The target is bacterial ferrous iron transport protein A.

Target sequence: MKIRDMQPGQTGKVTAFTGTDKAYRHKLLRMGLRKGVEFKLVRKAPMGDPVEVEINGSNLTLRKAEADVVDVEVVIGH

Starting minibinder sequence: GPEEEELTLEEAYKKYPDFVEEVIKRYGPNIKSIKFVNKDPWYILEDENGKKSTHSVPPDLDELWEKIKQ

Co-folded model of the target and the binder:
């Protein structure tokens, strides 16, 4: 699933990079989104662009097109 | 390099008032500094508690961002 498919307050985990845009992939990696990383979806703006996530206490705001290059799964429970 | 600029909130507001007004609207006025990174692009906020956040420029701010690049 994509980050856009999540609801605010859910915890996700990056499972793969499936988008074809290498520049967006590199940008997300520099921001700390890499395979196996867990994050919290903080909020989605209207139309789902941008989205805001939290990784290890740091907030990141991503454009929808940037976020769409990753596949995620929702982590249920602690 | 010269592609990055870090300003206090006051300095950023004087230099880029329309952009900073939009940032305050989204994240509140409790901002110590803003770092502008043109190559990505993104901007980095540090709040008064030292917490940092990193933001891609959202679509509704693209036009204002172009003025910063000049």
């Amino acid at each position: 699933m994509k980050i856009r498919d999540m609801q605010p307050g859910q915890t996700g985990k990056v499972t793969a990079f499936t988008g074809t845009d290498k520049a967006y992939r590199h940008k997300l990696l520099r921001m700390g989104l890499r395979k196996g990383v867990e994050f919290k979806l903080v909020r989605k703006a209207p139309m789902g662009d941008p989205v805001e996530v939290e990784i290890n206490g740091s907030n990141l705001t991503l454009r929808k097109a940037e976020a769409d290059v990753v596949d995620v799964e929702v982590v249920i429970g602690h | 390099g010269p592609e990055e600029e870090e300003l206090t909130l006051e300095e950023a507001y004087k230099k880029y008032p329309d952009f900073v007004e939009e940032v305050i609207k989204r994240y509140g006025p409790n901002i110590k500094s803003i770092k502008f990174v043109n190559k990505d692009p993104w901007y980095i906020l540090e709040d008064e508690n030292g917490k940092k956040s990193t933001h891609s420029v959202p679509p509704d701010l693209d036009e204002l961002w172009e003025k910063i690049k000049q």

The effect of each mutation is inferred from predicted structures, so structures and outcomes alike are computed, not measured.

Problem: Taking the starting binder as the reference, say what its mutation K52S does to the interaction with the target.

Solution: Nothing notable; the predicted interaction holds. Lysine and serine at this site on binder strand 4 both only graze the target's S58 and N59, so there seems little to lose. The reference keeps K52.

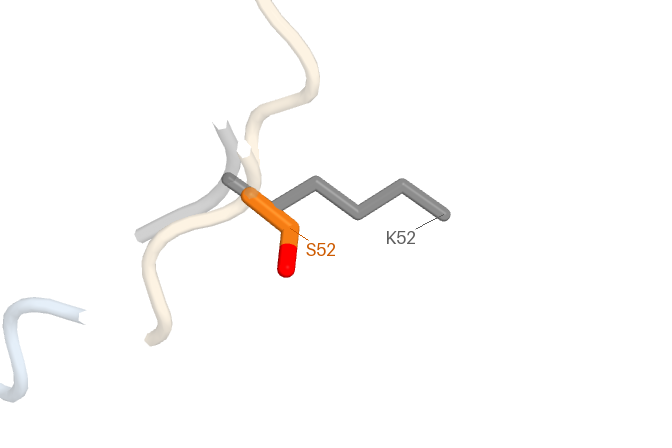
Binder mutation K52S, old side chain gray and new one orange, with no target residue (otherwise blue) near enough to draw. Dashes in these pictures mark polar contacts in a single prediction; some don't hold up in repeat predictions, and the text doesn't count them.

Problem: Do Y27N and S56W together help or hurt?

Solution: They hurt predicted binding badly. In the reference, binder Y27 only brushes target T61, while binder S56 hydrogen-bonds to target K27 and E66 and pairs backbones with T61. The variant cannot be placed reliably. S56W is the likelier cause, though this pair alone cannot show it. Neither mutation is kept.

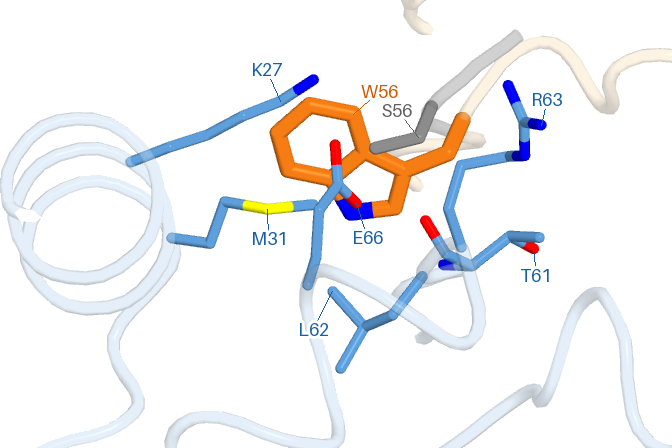
S56W laid onto the reference pose, near target K27, T61 and E66.

Problem: Does the binder bind the target better with V37D and W42F?

Solution: Yes, it is predicted to. On binder strand 2, V37 has no lasting contact, whereas D37 forms a salt bridge with target R30. On strand 3, F42 lies against target K27, R30 and M31, as tryptophan does. Binder T54 also gains contact with target L60. The added charge pairing and the smaller ring could each contribute. This variant becomes the reference.

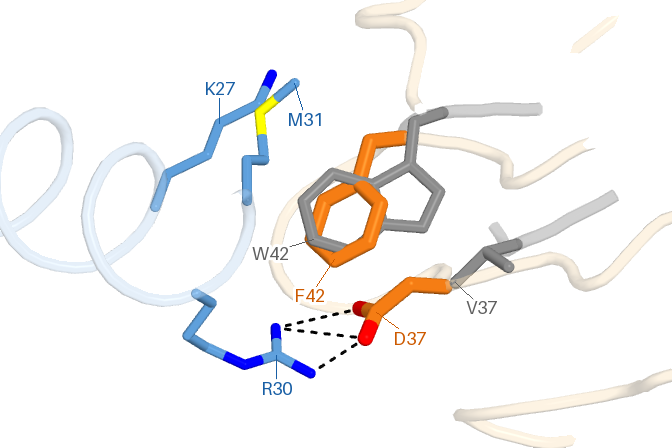
W42F and V37D beside target K27, R30 and M31.

Problem: True or false: with T54H, the binder no longer binds as well as the reference.

Solution: False; modelled binding is about the same. Histidine keeps threonine's contact with target M31 and its backbone hydrogen bonds to N59 and T61, but loses L60. Nearby, binder S56, P58 and P59 gain contacts. The backbone pairing probably matters more here than the side chain. T54 stays.

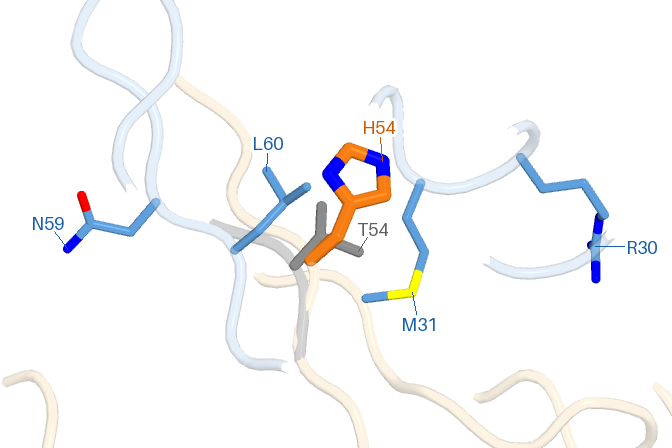
T54H beside target R30, M31, N59 and L60.

Problem: What is the expected binding outcome of E4D with S56L?

Solution: Probably much diminished binding. In the reference, binder E4 forms a salt bridge with target R30, and binder S56 rests against target L62 while bonding to K27 and E66. The variant has no dependable pose, so the effects of the shorter acid and the bulkier, nonpolar leucine cannot be separated. Both are dropped.

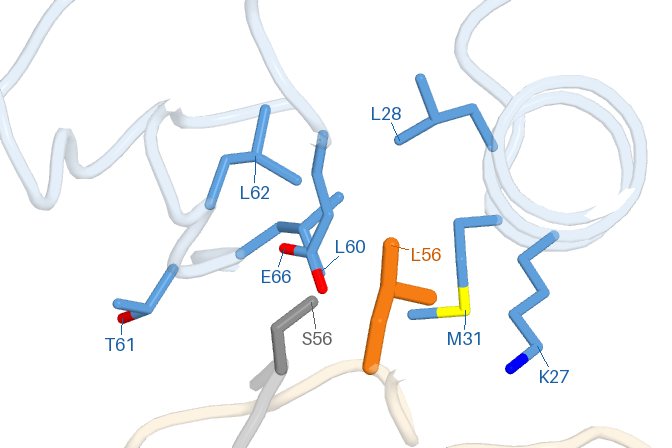
S56L among target K27, L28, M31, L62 and E66.

Problem: Say what S56W alone does to the interaction.

Solution: It greatly loosens the predicted interaction, leaving no credible placement even without Y27N. The large indole presumably cannot fit where serine sits between target K27, L62 and E66. The reference is unchanged.

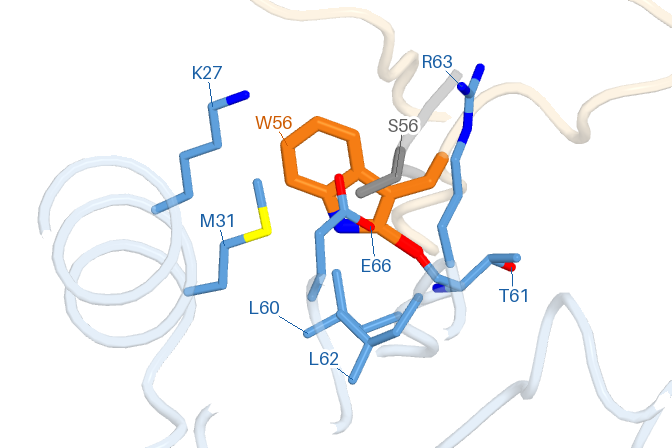
S56W among target K27, M31, L62, R63 and E66.

Problem: Does S56Y help or hurt?

Solution: It hurts severely in the prediction, and the binder's position becomes uncertain. Tyrosine has a hydroxyl, but at the far end of a ring, probably too far out to reproduce serine's bonds to target K27 and E66. Serine stays.

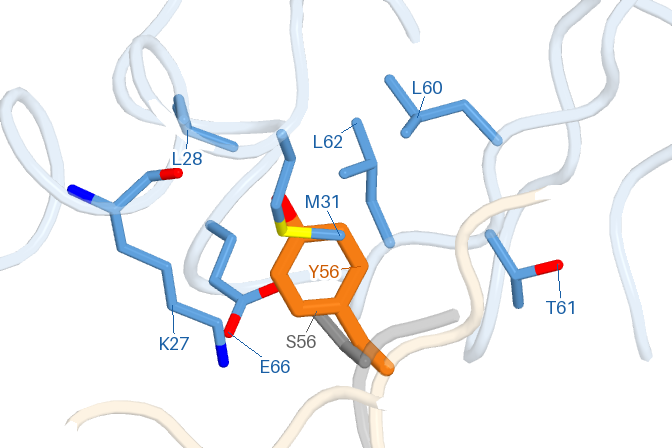
S56Y laid onto the reference pose, near target K27, L28, L62 and E66.

Problem: Does the binder bind better with S56D?

Solution: No, predicted binding is far worse, with no reliable pose. Aspartate might attract target K27, but it is larger than serine and would put a negative charge beside target E66. Crowding and repulsion are both plausible, and the mutation is dropped.

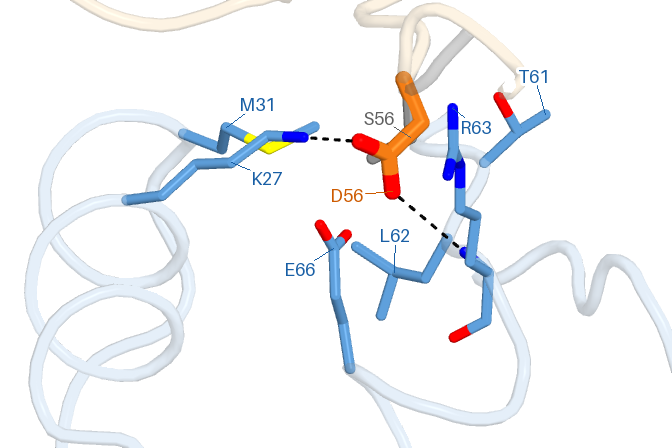
S56D among target K27, T61, L62, R63 and E66.

Problem: True or false: with P58Y, the binder no longer binds as well as the reference.

Solution: True, it is predicted to bind far less well. This binder loop proline only skims target R63. Tyrosine lies against target P50, while binder S56 loses contact with target L62. Proline's rigidity may help seat the end of the neighboring strand. P58 is retained.

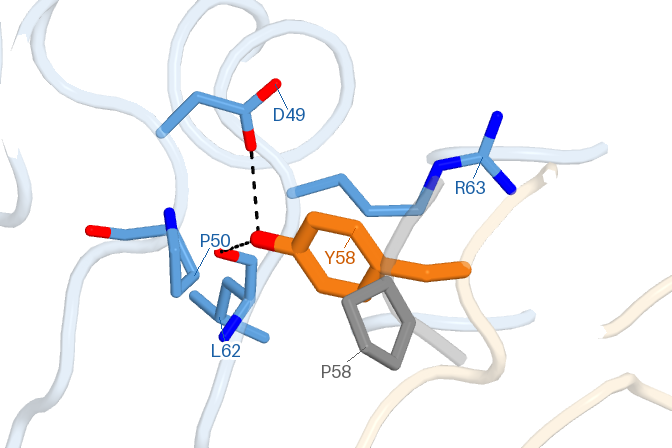
P58Y beside target D49, P50, L62 and R63.

Problem: What is the expected binding outcome of D40M?

Solution: Probably diminished binding. D40, in a binder loop, touches target K27 and forms a salt bridge with R30. Methionine spreads across target H26, K27 and R30 but cannot pair charges, and binder S53 loses contact with target N59. This basic patch appears to value an acid above broader packing, so D40 stays.

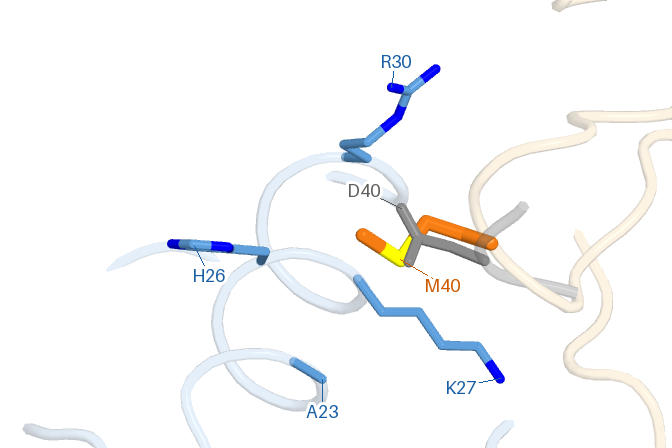
D40M beside target A23, H26, K27 and R30.

Problem: Say what P41N does to the interaction.

Solution: It tightens the modelled interaction. Position 41, on binder strand 3, keeps its backbone hydrogen bond to target K27, and the backbone of binder D40 now bonds to that lysine too. Binder P59 also gains contact with target D49. Removing proline's ring may let the backbone settle around the lysine. This variant becomes the reference.

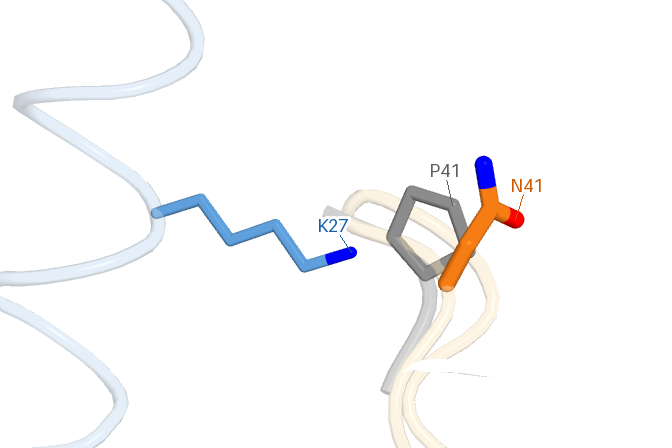
P41N beside target K27.

Problem: Does F42Y help or hurt?

Solution: It hurts predicted binding. Phenylalanine lies against K27, R30 and M31 on a target helix, whereas tyrosine retains only K27. The added hydroxyl may be poorly suited to a surface formed by methionine and the hydrocarbon stems of lysine and arginine. F42 stays.

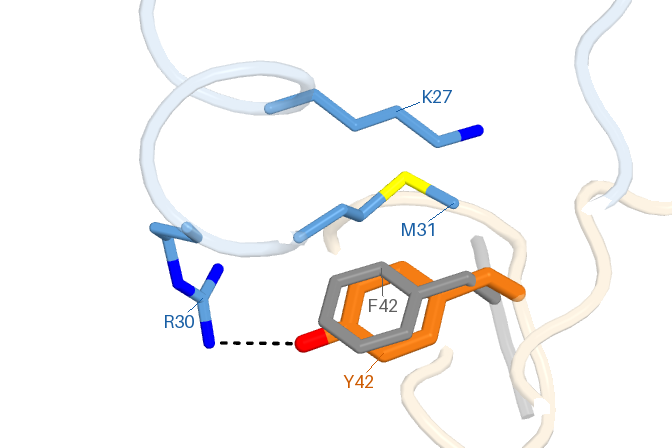
F42Y beside target K27, R30 and M31.

Problem: Does the binder bind better with S56N?

Solution: No, computed binding is far worse, and no trustworthy pose emerges. Asparagine is neutral and can hydrogen-bond, yet it fails to stand in for serine between target K27 and E66. Tryptophan, leucine, tyrosine, aspartate and asparagine are all larger than serine, which suggests that space is the shared obstacle. The reference stands.

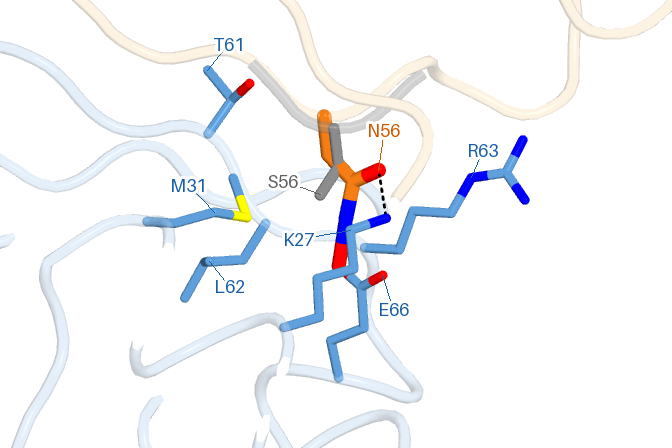
S56N among target K27, M31, T61, L62 and E66.

Problem: True or false: with N38L, the binder no longer binds as well as the reference.

Solution: False; it is predicted to bind better. Neither residue at this binder loop position touches the target consistently, so the contacts do not explain the gain. An effect on the loop between binder D37 and D40 is possible. N38L joins the reference.

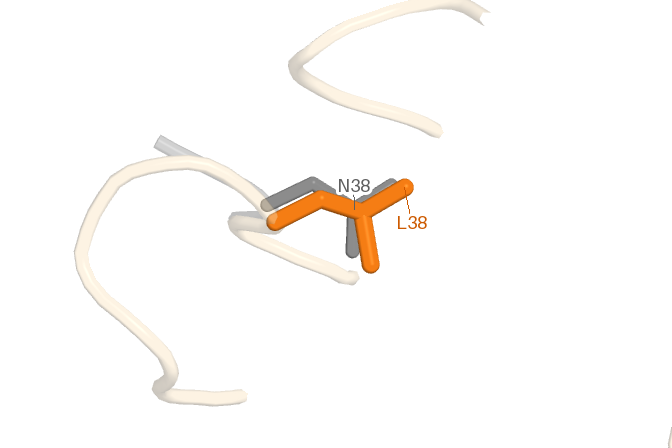
N38L, with no target residue near enough to draw.

Problem: What is the expected binding outcome of S53H with T54Q?

Solution: Probably unchanged binding. On binder strand 4, H53 still touches target N59 and Q54 still touches target M31, and each adds a hydrogen bond to its partner's backbone. The strand pairing persists, while binder K51 shifts its bond from the backbone of target G57 to that of target N56. The new bonds may merely replace bonds to water. Neither mutation is kept.

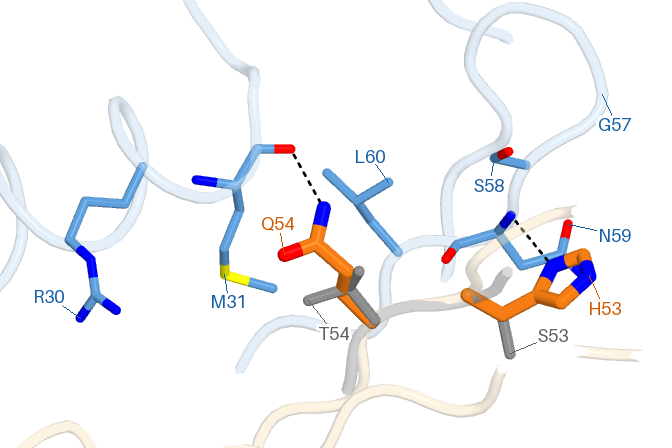
T54Q and S53H beside target M31, G57, S58, N59 and L60.

Problem: Say what F42H with P59R does to the interaction.

Solution: The pair greatly loosens the predicted interaction, and the binder cannot be positioned with confidence. Histidine puts a more polar ring where binder F42 meets target K27, R30 and M31. Arginine replaces a proline in binder helix 3 that touches target D49 and R63, and might repel the latter. Either mutation could be responsible, and both are dropped.

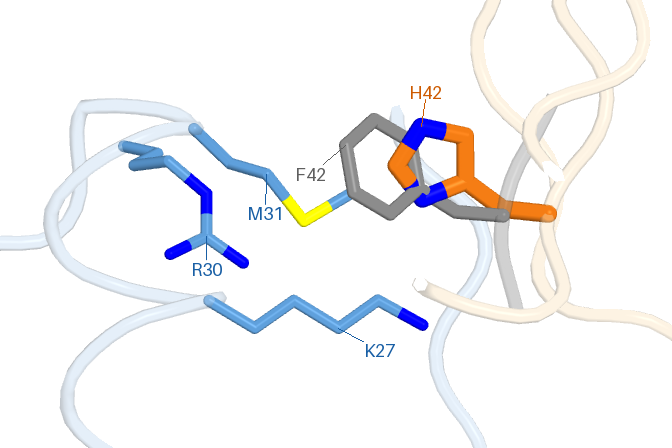
F42H beside target K27, R30 and M31.

The best variant overall carries V37D, N38L, P41N and W42F. It has a confidently modelled interface and is predicted to bind far better than the start.

Its sequence: GPEEEELTLEEAYKKYPDFVEEVIKRYGPNIKSIKFDLKDNFYILEDENGKKSTHSVPPDLDELWEKIKQ

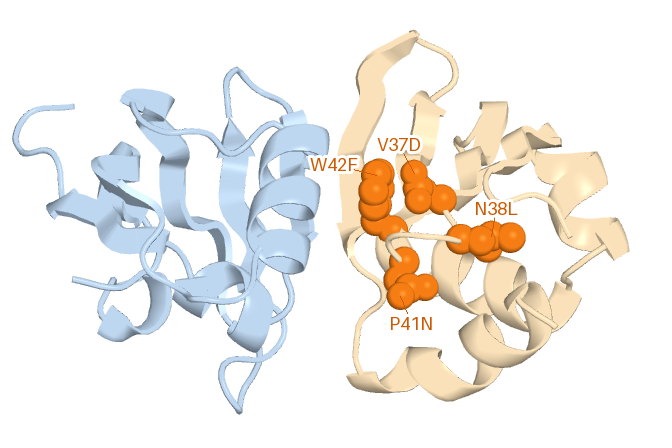
The final complex, target pale blue and binder pale orange, with side chains that differ from the start as orange spheres.

The predictions favor a binder strand that pairs with target N59 and T61 through the backbones of binder positions 54 and 56. Binder positions 52 to 54 tolerate the substitutions tried, but 56 calls for serine, small and able to bond to target K27 and E66. Just beyond, proline is favored over tyrosine at binder position 58, while binder V57, P59 and D62 engage target R63.

Against the target helix, the predictions favor acids at binder positions 37 and 40 for target R30, and phenylalanine at binder position 42 for target K27, R30 and M31, although D37 and F42 are only introduced together. Binder N41 and L38 also help, perhaps by shaping the backbone. The changes to avoid in the binder are a larger side chain at 56, a bulky ring at 58, tyrosine at 42 and loss of the negative charge at 40.